# Round by Round: An Antibody Fv Against a DUF1659 Domain-Containing Protein

The target is a DUF1659 domain-containing protein from Evansella, and the sequence shown may be one domain of it.

Target sequence: MGDLTSTRLSVVYIADYTTDGDPVFKVRQFRNILPQASNENLFNAAVAISSLQQHELHRVERNNSYELAE

Starting antibody Fv, the first template, with H: for heavy chain, L: for light chain and residues numbered sequentially along each: VH: QVQLQQSGPGLVKPSQTLSLTCTVAGGSISEKYDNWSWIRQPAGKGLEWIGRIQGNGITNYNPSLKSRVTISVDTSKNQFSLRLSSVTAEDTAVYYCARAYIIDDTGSSYMDVWGKGTTVTVSS VL: AIRMTQSPSSLSASVGDRVTITCQASQDIWEDLNWYQQKPGKAPKLLIYVADKLQTGVPSRFSGSGFGTDFTFTISSLQPEDIATYYCQQSDSWPWTFGQGTKLEIK

Here is the predicted structure of the unmutated complex.
């Protein structure tokens, strides 16, 4: 994991729809995620978290930040 | 600049249906990020959210009232309405309509425009 | 339904005082908390939205803060016209719910 410095998990919900039928997204970010956590484990955690609230799960995102050397 | 004008009877007999209407002025009931709520307040007590409707007909109701509540929209009249069936004295309250705004990027919402309220008494 | 608990239920303060009202949610609502002012015989008026954002036309002596379950509403220097009942309201989940209200009086 040489240059990987941080990982965030974003859980994207559909909070509502517009009068035109477009989804309105609500994003819940979780910081301090273990950088070595697998994508499978992060997805399973997001699904579990989403089951504790009423909005439809739309998407799960992983964001990795890397420190560049030289 | 959106204004809400309430109408409907202030006296309703027990077991009847309460019917109130809110007319949207200075804007369209079909605005993309607007939705329309009903809220009530018994005399000297707190606020209770009844439900909401969007211009396209999507609704959400307070589960405490869900079996008795219908909120509808008439886009041709720029109006939305509340029907509450089988009323009792416990439904005596001031009824407010409100515009709720949905923030596009965050999905957060708030009620920034309110009608003046309609005092409804349920009495024989 | 998410229960919103305000403290105190009533409060008496002098003009110029700093006033603080708290609101606690029974579960995490993130930042989806609004504050309303209601004067006797009037409809509620939005003051603060999304925990800390001041509505247009609202005096800067009003402010809000908080995240998650614990929220605070502050009047930095109480004015005579601030006599009202104040309500918090969560917009995270249906049904939307209000706190029981805080009645503010001037000594």
């Amino acid at each position: 994991m040489g240059d990987l410095t941080s990982t965030r998990l974003s859980v994207v919900y559909i909070a509502d729809y517009t009068t035109d039928g477009d989804p309105v997204f609500k994003v819940r970010q979780f910081r301090n995620i273990l950088p070595q956590a697998s994508n499978e484990n992060l997805f399973n955690a997001a699904v579990a978290i989403s089951s504790l609230q009423q909005h439809e799960l739309h998407r799960v995102e992983r964001n990795n930040s890397y420190e560049l050397a030289e | 600049q959106v204004q809400l004008q309430q109408s409907g009877p202030g006296l309703v007999k027990p077991s009847q249906t309460l019917s109130l209407t809110c007319t949207v002025a200075g804007g369209s009931i079909s605005e993309k990020y607007d939705n329309w709520s009903w809220i009530r307040q018994p005399a000297g007590k707190g606020l209770e959210w009844i439900g909401r409707i969007q211009g396209n007909g999507i609704t959400n109701y307070n589960p405490s009232l869900k079996s008795r509540v219908t909120i509808s929209v008439d886009t041709s009249k720029n109006q939305f309405s509340l029907r509450l069936s089988s009323v009792t004295a416990e439904d005596t309250a001031v009824y407010y309509c409100a515009r709720a705004y949905i923030i596009d990027d965050t999905g957060s919402s708030y009620m920034d425009v309110w009608g003046k309220g309609t005092t409804v008494t349920v009495s024989s | 339904a998410i229960r919103m608990t305000q403290s105190p239920s009533s409060l008496s303060a002098s003009v110029g005082d700093r006033v603080t009202i708290t609101c606690q949610a029974s579960q995490d609502i993130w930042e989806d908390l609004n504050w309303y002012q209601q004067k006797p015989g009037k409809a509620p008026k939005l003051l603060i939205y999304v925990a800390d954002k001041l509505q247009t036309g609202v005096p800067s002596r009003f402010s809000g803060s908080g995240f998650g379950t614990d929220f605070t509403f502050t009047i930095s220097s109480l004015q005579p016209e601030d006599i009202a009942t104040y309500y918090c309201q969560q917009s995270d989940s249906w049904p939307w719910t209000f706190g029981q209200g805080t009645k503010l009086e001037i000594k």

All structures and binding effects described here are predictions from computed models; none has been measured.

## Round 1

Two light-chain mutations come together: L:isoleucine 29 to glutamate in CDR-L1 and L:serine 93 to tyrosine in CDR-L3. In the template, L:Ile29 makes only slight contact with target Arg28, while L:Ser93 packs against target Gln54.

Predicted binding is greatly reduced, and the template stays. L:Glu29 still only grazes Arg28, and L:Tyr93 reaches both Gln53 and Gln54. Elsewhere, L:Glu31 loses its salt bridge with Arg28, H:Lys32 its packing on Asp20, and H:Asn56 its hydrogen bond to the backbone of Thr18. A charge replacing an oily side chain may disturb CDR-L1, but the two mutations cannot be separated.

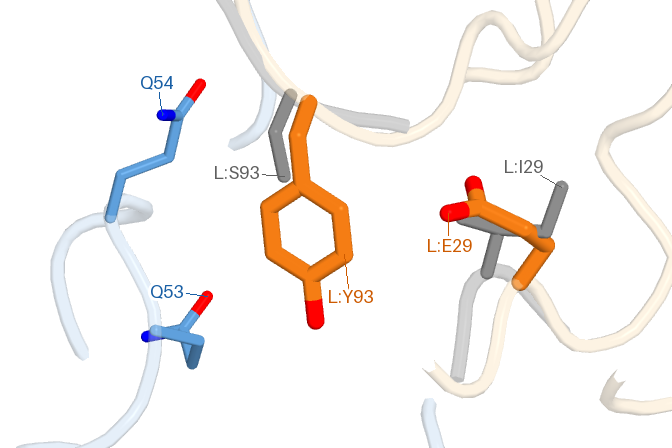
Close-up of L:serine 93 to tyrosine and L:isoleucine 29 to glutamate, with old side chains gray, new ones orange and target residues Gln53 and Gln54 blue. These views use one predicted model apiece and draw its polar contacts as dashes; the description keeps to bonds found in a majority of the models.

## Round 2

This round combines H:threonine 106 to tyrosine in CDR-H3, L:tryptophan 30 to glutamate in CDR-L1 and L:aspartate 92 to tyrosine in CDR-L3. H:Thr106 lightly touches target Phe25 and Lys26. L:Trp30 packs on Arg28 and Phe30. L:Asp92 forms salt bridges with Lys26 and Arg28, and its backbone hydrogen-bonds to His55.

The triple mutant scores far below the template, which is kept. The model no longer places the antibody reliably on the target, so there are no new contacts to interpret. One plausible factor is that tyrosine at L:92 cannot supply the negative charge that faced two basic target residues, though any of the three changes could contribute.

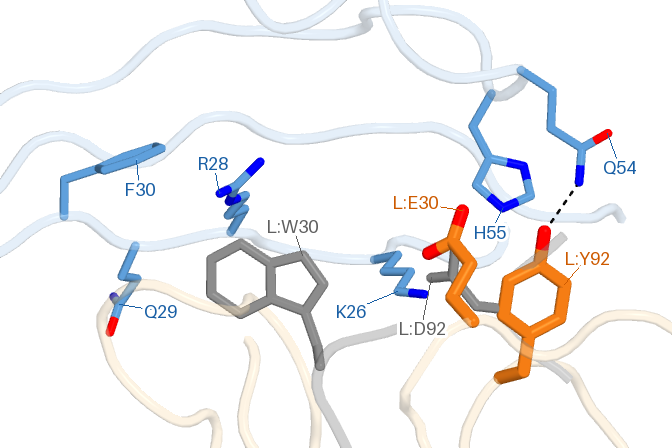
Close-up of L:aspartate 92 to tyrosine and L:tryptophan 30 to glutamate, with target residues Lys26, Arg28, Gln29, Phe30, Gln54 and His55.

## Round 3

H:arginine 52 to valine, in CDR-H2, is paired with L:glutamate 31 to phenylalanine, in CDR-L1. Each original residue holds a salt bridge: H:Arg52 with target Asp16, and L:Glu31 with target Arg28.

The pair is predicted to weaken binding severely, so the template does not change. Again the modelled complex is too uncertain to show what the new side chains touch. Valine has no charge to offer Asp16, which is a likely part of the problem. Phenylalanine gives up a charge as well, and this round alone cannot apportion the loss.

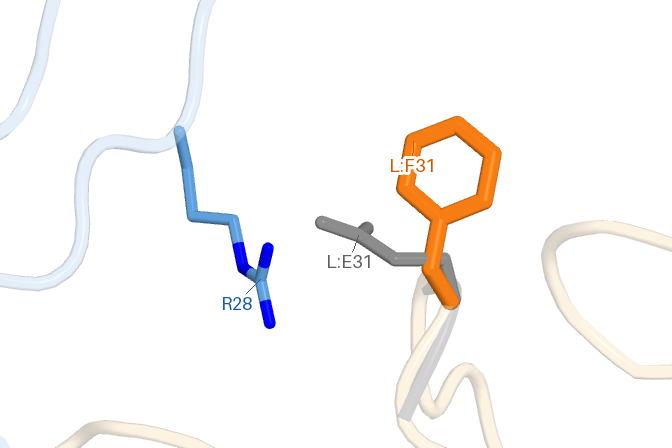
Close-up of L:glutamate 31 to phenylalanine, the variant laid onto the earlier design's pose, with target residue Arg28.

## Round 4

H:arginine 52 mutates to lysine, alongside H:aspartate 104 to threonine in CDR-H3. H:Arg52 pairs with target Asp16, as before; H:Asp104 makes marginal contact with target Val24 and Phe25.

Predicted binding is essentially unchanged, and the template is retained. H:Lys52 keeps the salt bridge with Asp16, while H:Thr104 has no lasting contact. Around them, H:Lys32 gains a salt bridge with Asp20 and a further backbone hydrogen bond to Thr19, and the backbone of L:Ser91 bonds to Lys26. Against that, H:Ser30 loses its bond to Thr19, H:Asn56 its bond to Thr18, and H:Ile102 its packing on Asp16. Lysine probably serves at H:52 because it preserves the positive charge.

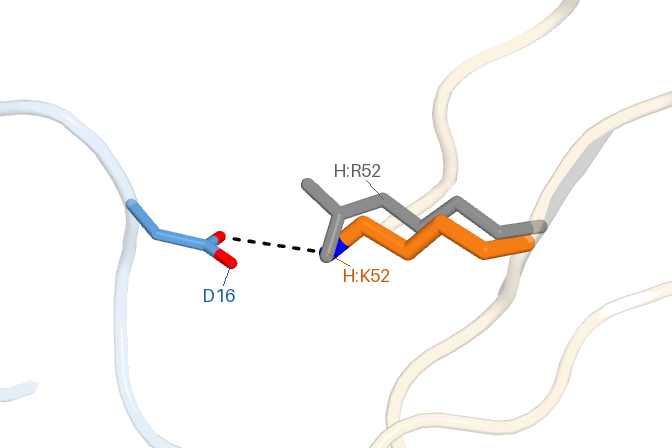
Close-up of H:arginine 52 to lysine, with target residue Asp16.

## Round 5

Three mutations are made: H:tyrosine 33 to tryptophan in CDR-H1, H:threonine 106 to glycine in CDR-H3 and L:glutamate 31 to isoleucine in CDR-L1. H:Tyr33 packs on target Thr18, H:Thr106 lightly meets Phe25 and Lys26, and L:Glu31 pairs with Arg28.

The variant scores level with the template and does not replace it. The antibody now sits differently on the target, however. H:Trp33 packs on Arg28, H:Gly106 brushes Arg31, and L:Ile31 has slight contacts with Ser10, Gln29, Glu61 and Asn63. Because the whole arrangement shifts, the result says little about how these side chains would behave in the original one.

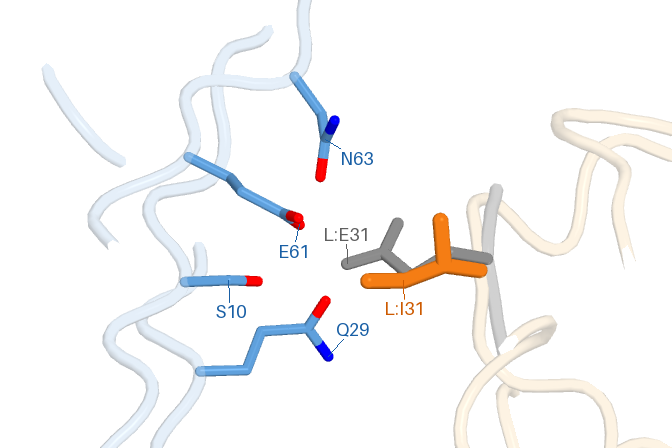
Close-up of L:glutamate 31 to isoleucine, the old binder laid onto the new pose, with target residues Ser10, Gln29, Glu61 and Asn63.

## Round 6

In CDR-H2, H:glutamine 54 mutates to isoleucine; in CDR-H3, H:aspartate 104 mutates to glutamate. The glutamine side chain hydrogen-bonds to the backbone of target Tyr17, and H:Asp104 lies at the margin near Val24 and Phe25.

This pair is a better predicted binder and becomes the template. H:Ile54 packs on Thr19 in place of the old hydrogen bond, and H:Glu104 just reaches Val24. The gain comes despite the loss of H:Lys32's packing on Asp20 and L:Asp92's salt bridge with Lys26. Isoleucine's nonpolar surface may suit the methyl group of Thr19, but H:Glu104 could also contribute.

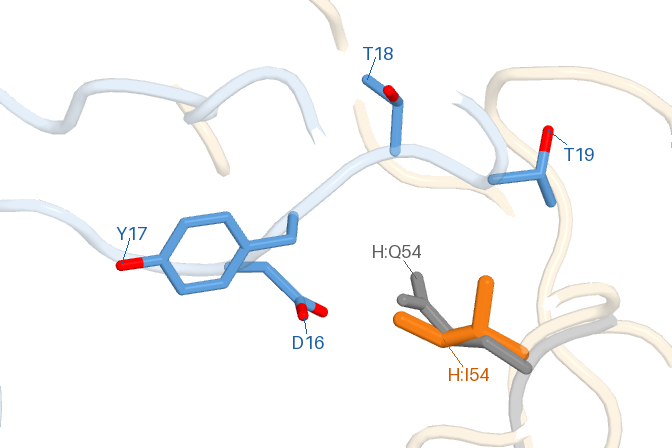
Close-up of H:glutamine 54 to isoleucine, with target residues Asp16, Tyr17, Thr18 and Thr19.

## Round 7

H:arginine 52 mutates to histidine and H:glutamate 104 to asparagine. The template's arginine holds its salt bridge with target Asp16, and H:Glu104 has only its slight contact with Val24.

Binding is predicted to diminish sharply; the template remains in place. The model gives no dependable placement of the antibody, and so no contacts for either new residue. Histidine is largely neutral near physiological pH, which may make it a poor substitute opposite Asp16. The change at H:104 cannot be excluded as a contributor.

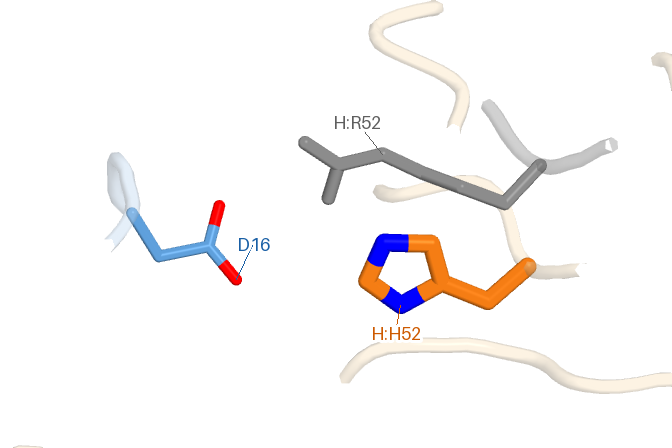
Close-up of H:arginine 52 to histidine, with target residue Asp16.

## Round 8

H:isoleucine 102 mutates to leucine in CDR-H3, together with L:aspartate 32 to glutamate in CDR-L1. H:Ile102 packs on target Asp16 and Val24; L:Asp32 forms salt bridges with Lys26 and Arg28.

The new pair scores above the template and takes its place. Both residues keep the partners of their predecessors: H:Leu102 packs on Asp16 and Val24, and L:Glu32 bridges Lys26 and Arg28. Nearby, H:Lys32 gains a backbone hydrogen bond to Thr19 but loses its salt bridge with Asp22. These contacts do not explain the improvement, although both mutations do preserve the chemistry of their sites.

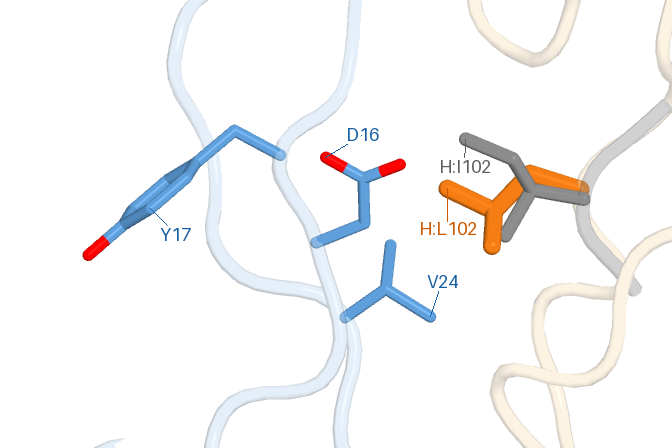
Close-up of H:isoleucine 102 to leucine, with target residues Asp16, Tyr17 and Val24.

## Round 9

H:leucine 102 mutates to lysine, and L:glutamate 32 returns to aspartate. The leucine packs on target Asp16 and Val24, and the glutamate pairs with Lys26 and Arg28.

Predicted binding is reduced, leaving the template as it was. H:Lys102 keeps the packing and adds a salt bridge with Asp16, while L:Asp32 retains both of its ionic partners. H:Lys32 regains contact with Asp20 and Asp22, and L:Ser93 packs on Gln54, but H:Ile54 no longer packs on Thr19 and H:Lys32 loses a backbone bond there. A charged side chain may fit poorly beside nonpolar Val24, though reverting L:32 could also matter.

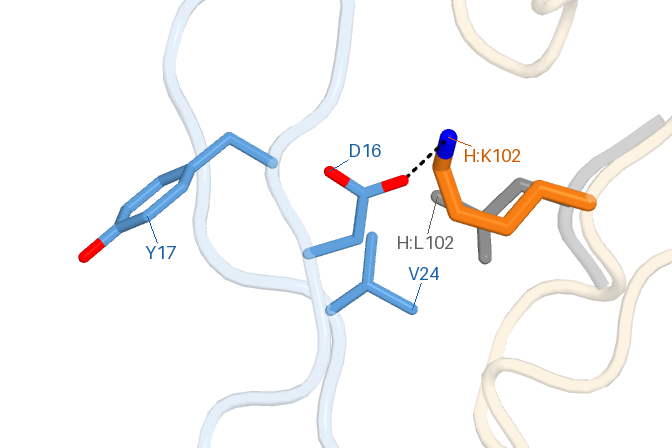
Close-up of H:leucine 102 to lysine, with target residues Asp16, Tyr17 and Val24.

## Round 10

The heavy chain receives H:serine 30 to threonine in CDR-H1 and H:isoleucine 54 to leucine in CDR-H2. H:Ser30 only grazes target Thr19, whereas H:Ile54 packs on it.

Neither a gain nor a loss is predicted, and the template carries on. H:Thr30 touches Thr19 as lightly as serine did. H:Leu54 has just marginal contact with Tyr17 and Thr18. H:Lys32 gains packing on Asp20 and a salt bridge with Asp22, but gives up a backbone bond to Thr19. Both substitutions are chemically conservative, which may be why the result holds steady.

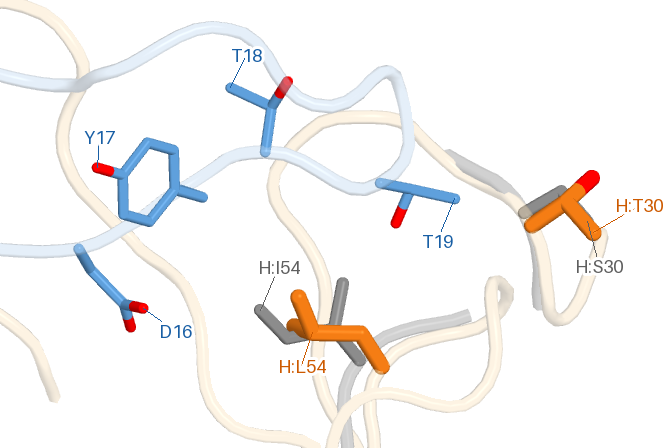
Close-up of H:isoleucine 54 to leucine and H:serine 30 to threonine, with target residues Asp16, Tyr17, Thr18 and Thr19.

## Round 11

H:glutamate 104 to isoleucine joins L:tryptophan 30 to aspartate and L:aspartate 92 to tyrosine. H:Glu104 lightly touches target Val24, and L:Trp30 packs on Arg28 and Phe30. L:Asp92 has a salt bridge with Arg28 and a backbone hydrogen bond to His55.

This is a much poorer predicted binder, and the template stands. No trustworthy arrangement of the complex emerges, so the replacements have no contacts to report. As in round 2, an acid replaces L:Trp30 while L:Asp92 loses its charge. Losing aromatic packing and a salt bridge together could account for the drop, but the design does not isolate either.

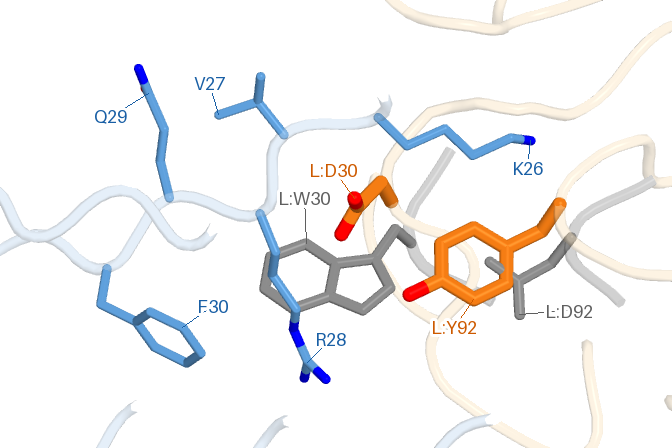
Close-up of L:aspartate 92 to tyrosine and L:tryptophan 30 to aspartate, with target residues Lys26, Val27, Arg28, Gln29 and Phe30.

## Round 12

Both mutations fall in CDR-L1: L:isoleucine 29 to proline and L:glutamate 32 to tyrosine. L:Ile29 makes slight contact with target Arg28; L:Glu32 forms salt bridges with Lys26 and Arg28.

The double mutant scores below the template, which is not replaced. L:Pro29 has no steady contact, and L:Tyr32 packs on Lys26 without any ionic pairing. L:Glu31 also loses its salt bridge with Arg28, while H:Lys32 gains one with Asp22. Removing negative charge opposite two basic residues is a reasonable explanation, with the proline a possible second cause.

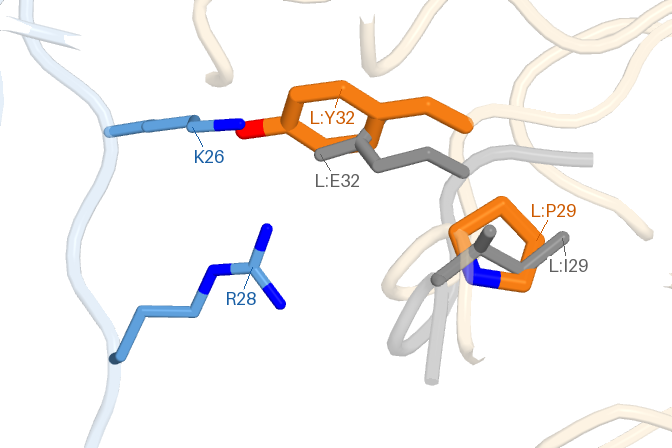
Close-up of L:glutamate 32 to tyrosine and L:isoleucine 29 to proline, with target residues Lys26 and Arg28.

## Round 13

H:isoleucine 54 to leucine is tried again, now with L:serine 93 to glutamate and L:tryptophan 94 to phenylalanine in CDR-L3. H:Ile54 packs on target Thr19, L:Ser93 lightly touches Gln54, and L:Trp94 hydrogen-bonds to Gln54 through its backbone.

Predicted binding does not move appreciably, so the template is kept. H:Leu54 makes slight contact with Tyr17, Thr18 and Thr19. L:Glu93 packs on Gln53 and Gln54, and its side chain bonds to the backbone of Gln54. L:Phe94 keeps the backbone bond, as might be expected of an interaction that does not use the side chain. H:Lys32 again trades a backbone bond to Thr19 for contacts with Asp20 and Asp22.

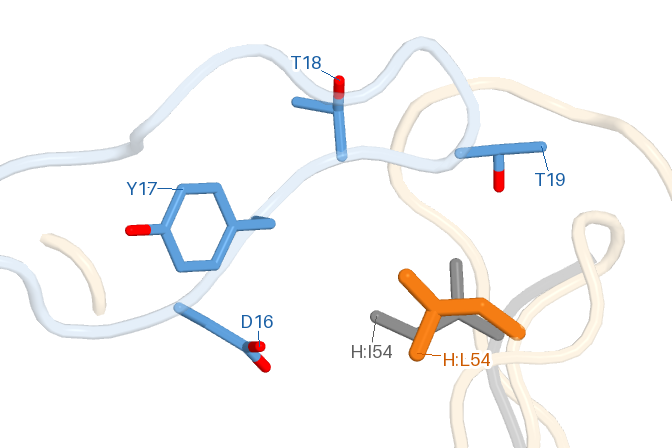
Close-up of H:isoleucine 54 to leucine, with target residues Asp16, Tyr17, Thr18 and Thr19.

## Round 14

H:serine 30 to arginine and H:aspartate 34 to tyrosine alter CDR-H1, while L:glutamate 31 to tryptophan alters CDR-L1. H:Ser30 and H:Asp34 each make slight contact with target Thr19, and L:Glu31 has its salt bridge with Arg28.

The combination is predicted to strengthen binding and becomes the template. H:Arg30 now packs on Thr19, H:Tyr34 still only grazes it, and L:Trp31 lies lightly against Val27 and Arg28. H:Lys32 gains a salt bridge with Asp22, H:Ile54 packs on Tyr17, and the backbone of L:Asp92 bonds to Lys26. Arginine's greater size probably helps it cover Thr19, but the three mutations share the credit.

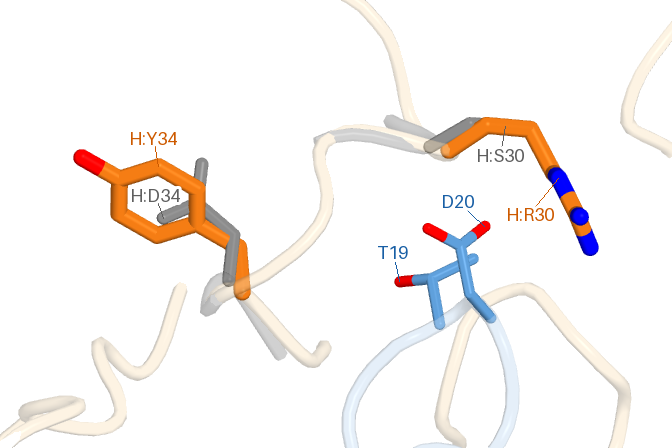
Close-up of H:serine 30 to arginine and H:aspartate 34 to tyrosine, with target residues Thr19 and Asp20.

## Round 15

Neighboring CDR-H3 positions change: H:leucine 102 to phenylalanine and H:isoleucine 103 to leucine. H:Leu102 packs on target Asp16 and Val24, and H:Ile103 lightly touches Val24.

Predicted binding falls steeply, and the template survives. Yet H:Phe102 packs on Asp16, Val24 and also Thr18, while H:Leu103 touches Val24 much as before. L:Glu32 gains a salt bridge with Lys26 as L:Asp92 loses one, and H:Lys32 loses a backbone bond to Thr19. Those modest shifts do not explain so large a drop; the bulk of phenylalanine may be poorly accommodated, but that is only a guess.

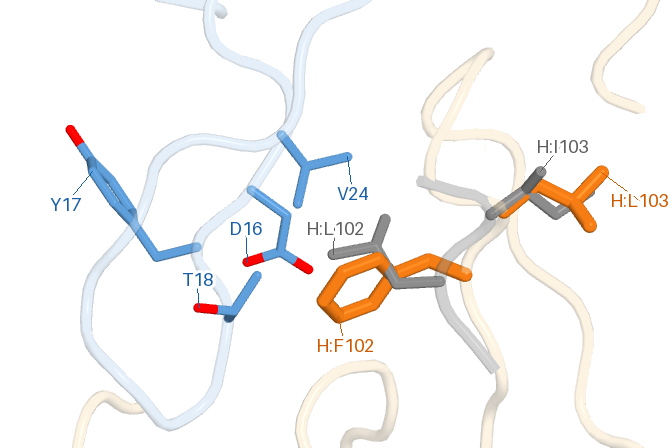
Close-up of H:leucine 102 to phenylalanine and H:isoleucine 103 to leucine, with target residues Asp16, Tyr17, Thr18 and Val24.

## Round 16

H:aspartate 105 to glutamine in CDR-H3 accompanies L:serine 93 to threonine in CDR-L3. H:Asp105 barely reaches target Phe25, and L:Ser93 packs on Gln54.

The variant and the template are predicted to bind about equally well, so no replacement is made. H:Gln105 has no steady contact, and L:Thr93 packs on Gln54 just as serine did. Threonine is also small and carries a hydroxyl, which fits the lack of change.

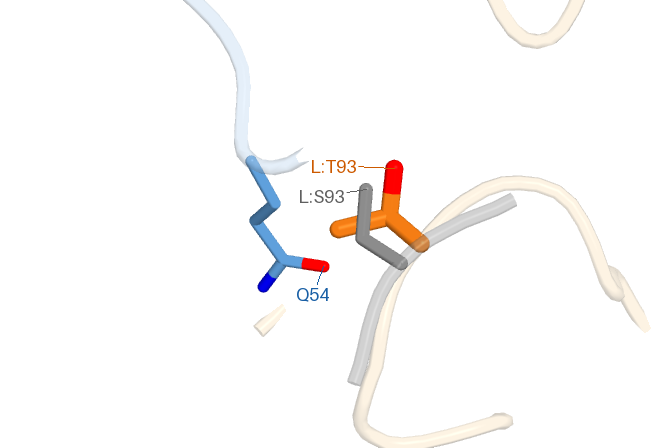
Close-up of L:serine 93 to threonine, with target residue Gln54.

## The best design

The round 14 template is the overall best, with predicted binding far better than the starting antibody's and a confidently modelled interface. It carries H:Arg30, H:Tyr34, H:Ile54, H:Leu102, H:Glu104, L:Trp31 and L:Glu32.

Final antibody Fv: VH: QVQLQQSGPGLVKPSQTLSLTCTVAGGSIREKYYNWSWIRQPAGKGLEWIGRIIGNGITNYNPSLKSRVTISVDTSKNQFSLRLSSVTAEDTAVYYCARAYLIEDTGSSYMDVWGKGTTVTVSS VL: AIRMTQSPSSLSASVGDRVTITCQASQDIWWELNWYQQKPGKAPKLLIYVADKLQTGVPSRFSGSGFGTDFTFTISSLQPEDIATYYCQQSDSWPWTFGQGTKLEIK

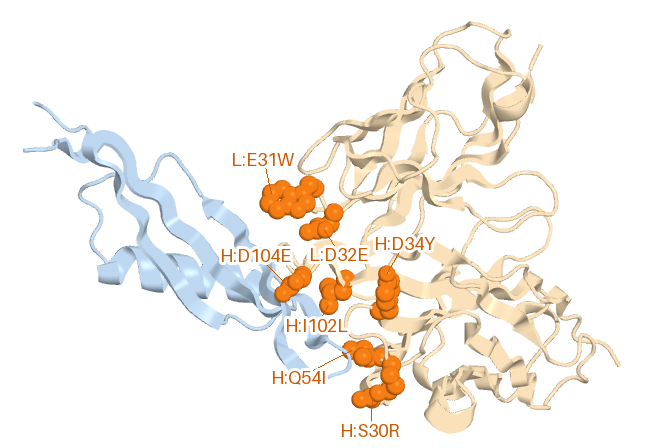
The whole final complex, with the target pale blue, the binder pale orange and the side chains that differ from the start shown as orange spheres.

## What this target wants from a binder

The predictions favor charge matched to the target's own. At H:52, facing Asp16, a full positive charge appears important: arginine serves and lysine holds level, whereas the rounds with valine or histidine fare far worse. Facing Lys26 and Arg28, an acid is favored at L:32, where tyrosine coincides with weaker predicted binding, and at L:92, where both rounds with tyrosine collapse. L:31 is more forgiving, since isoleucine and tryptophan both appear in variants that hold level or improve.

Nonpolar side chains suit two other positions. At H:54, beside Tyr17 and Thr19, isoleucine arrives with a gain and leucine holds level. At H:102, against Asp16 and Val24, leucine is the best choice seen, while the rounds with lysine and phenylalanine do worse even though they keep the local contacts. At H:30, arginine can cover Thr19.

L:Trp30 is best left aromatic: both rounds that put an acid there fail badly, although L:92 changes each time too. L:Ile29 also looks worth keeping, with the same caution about paired mutations. L:93, near Gln54, tolerates threonine and glutamate; its tyrosine appears only in a poor pairing.

Above all, the predictions advise against giving up the charges that face Asp16, Lys26 and Arg28, and against judging a mutation by its new contacts alone.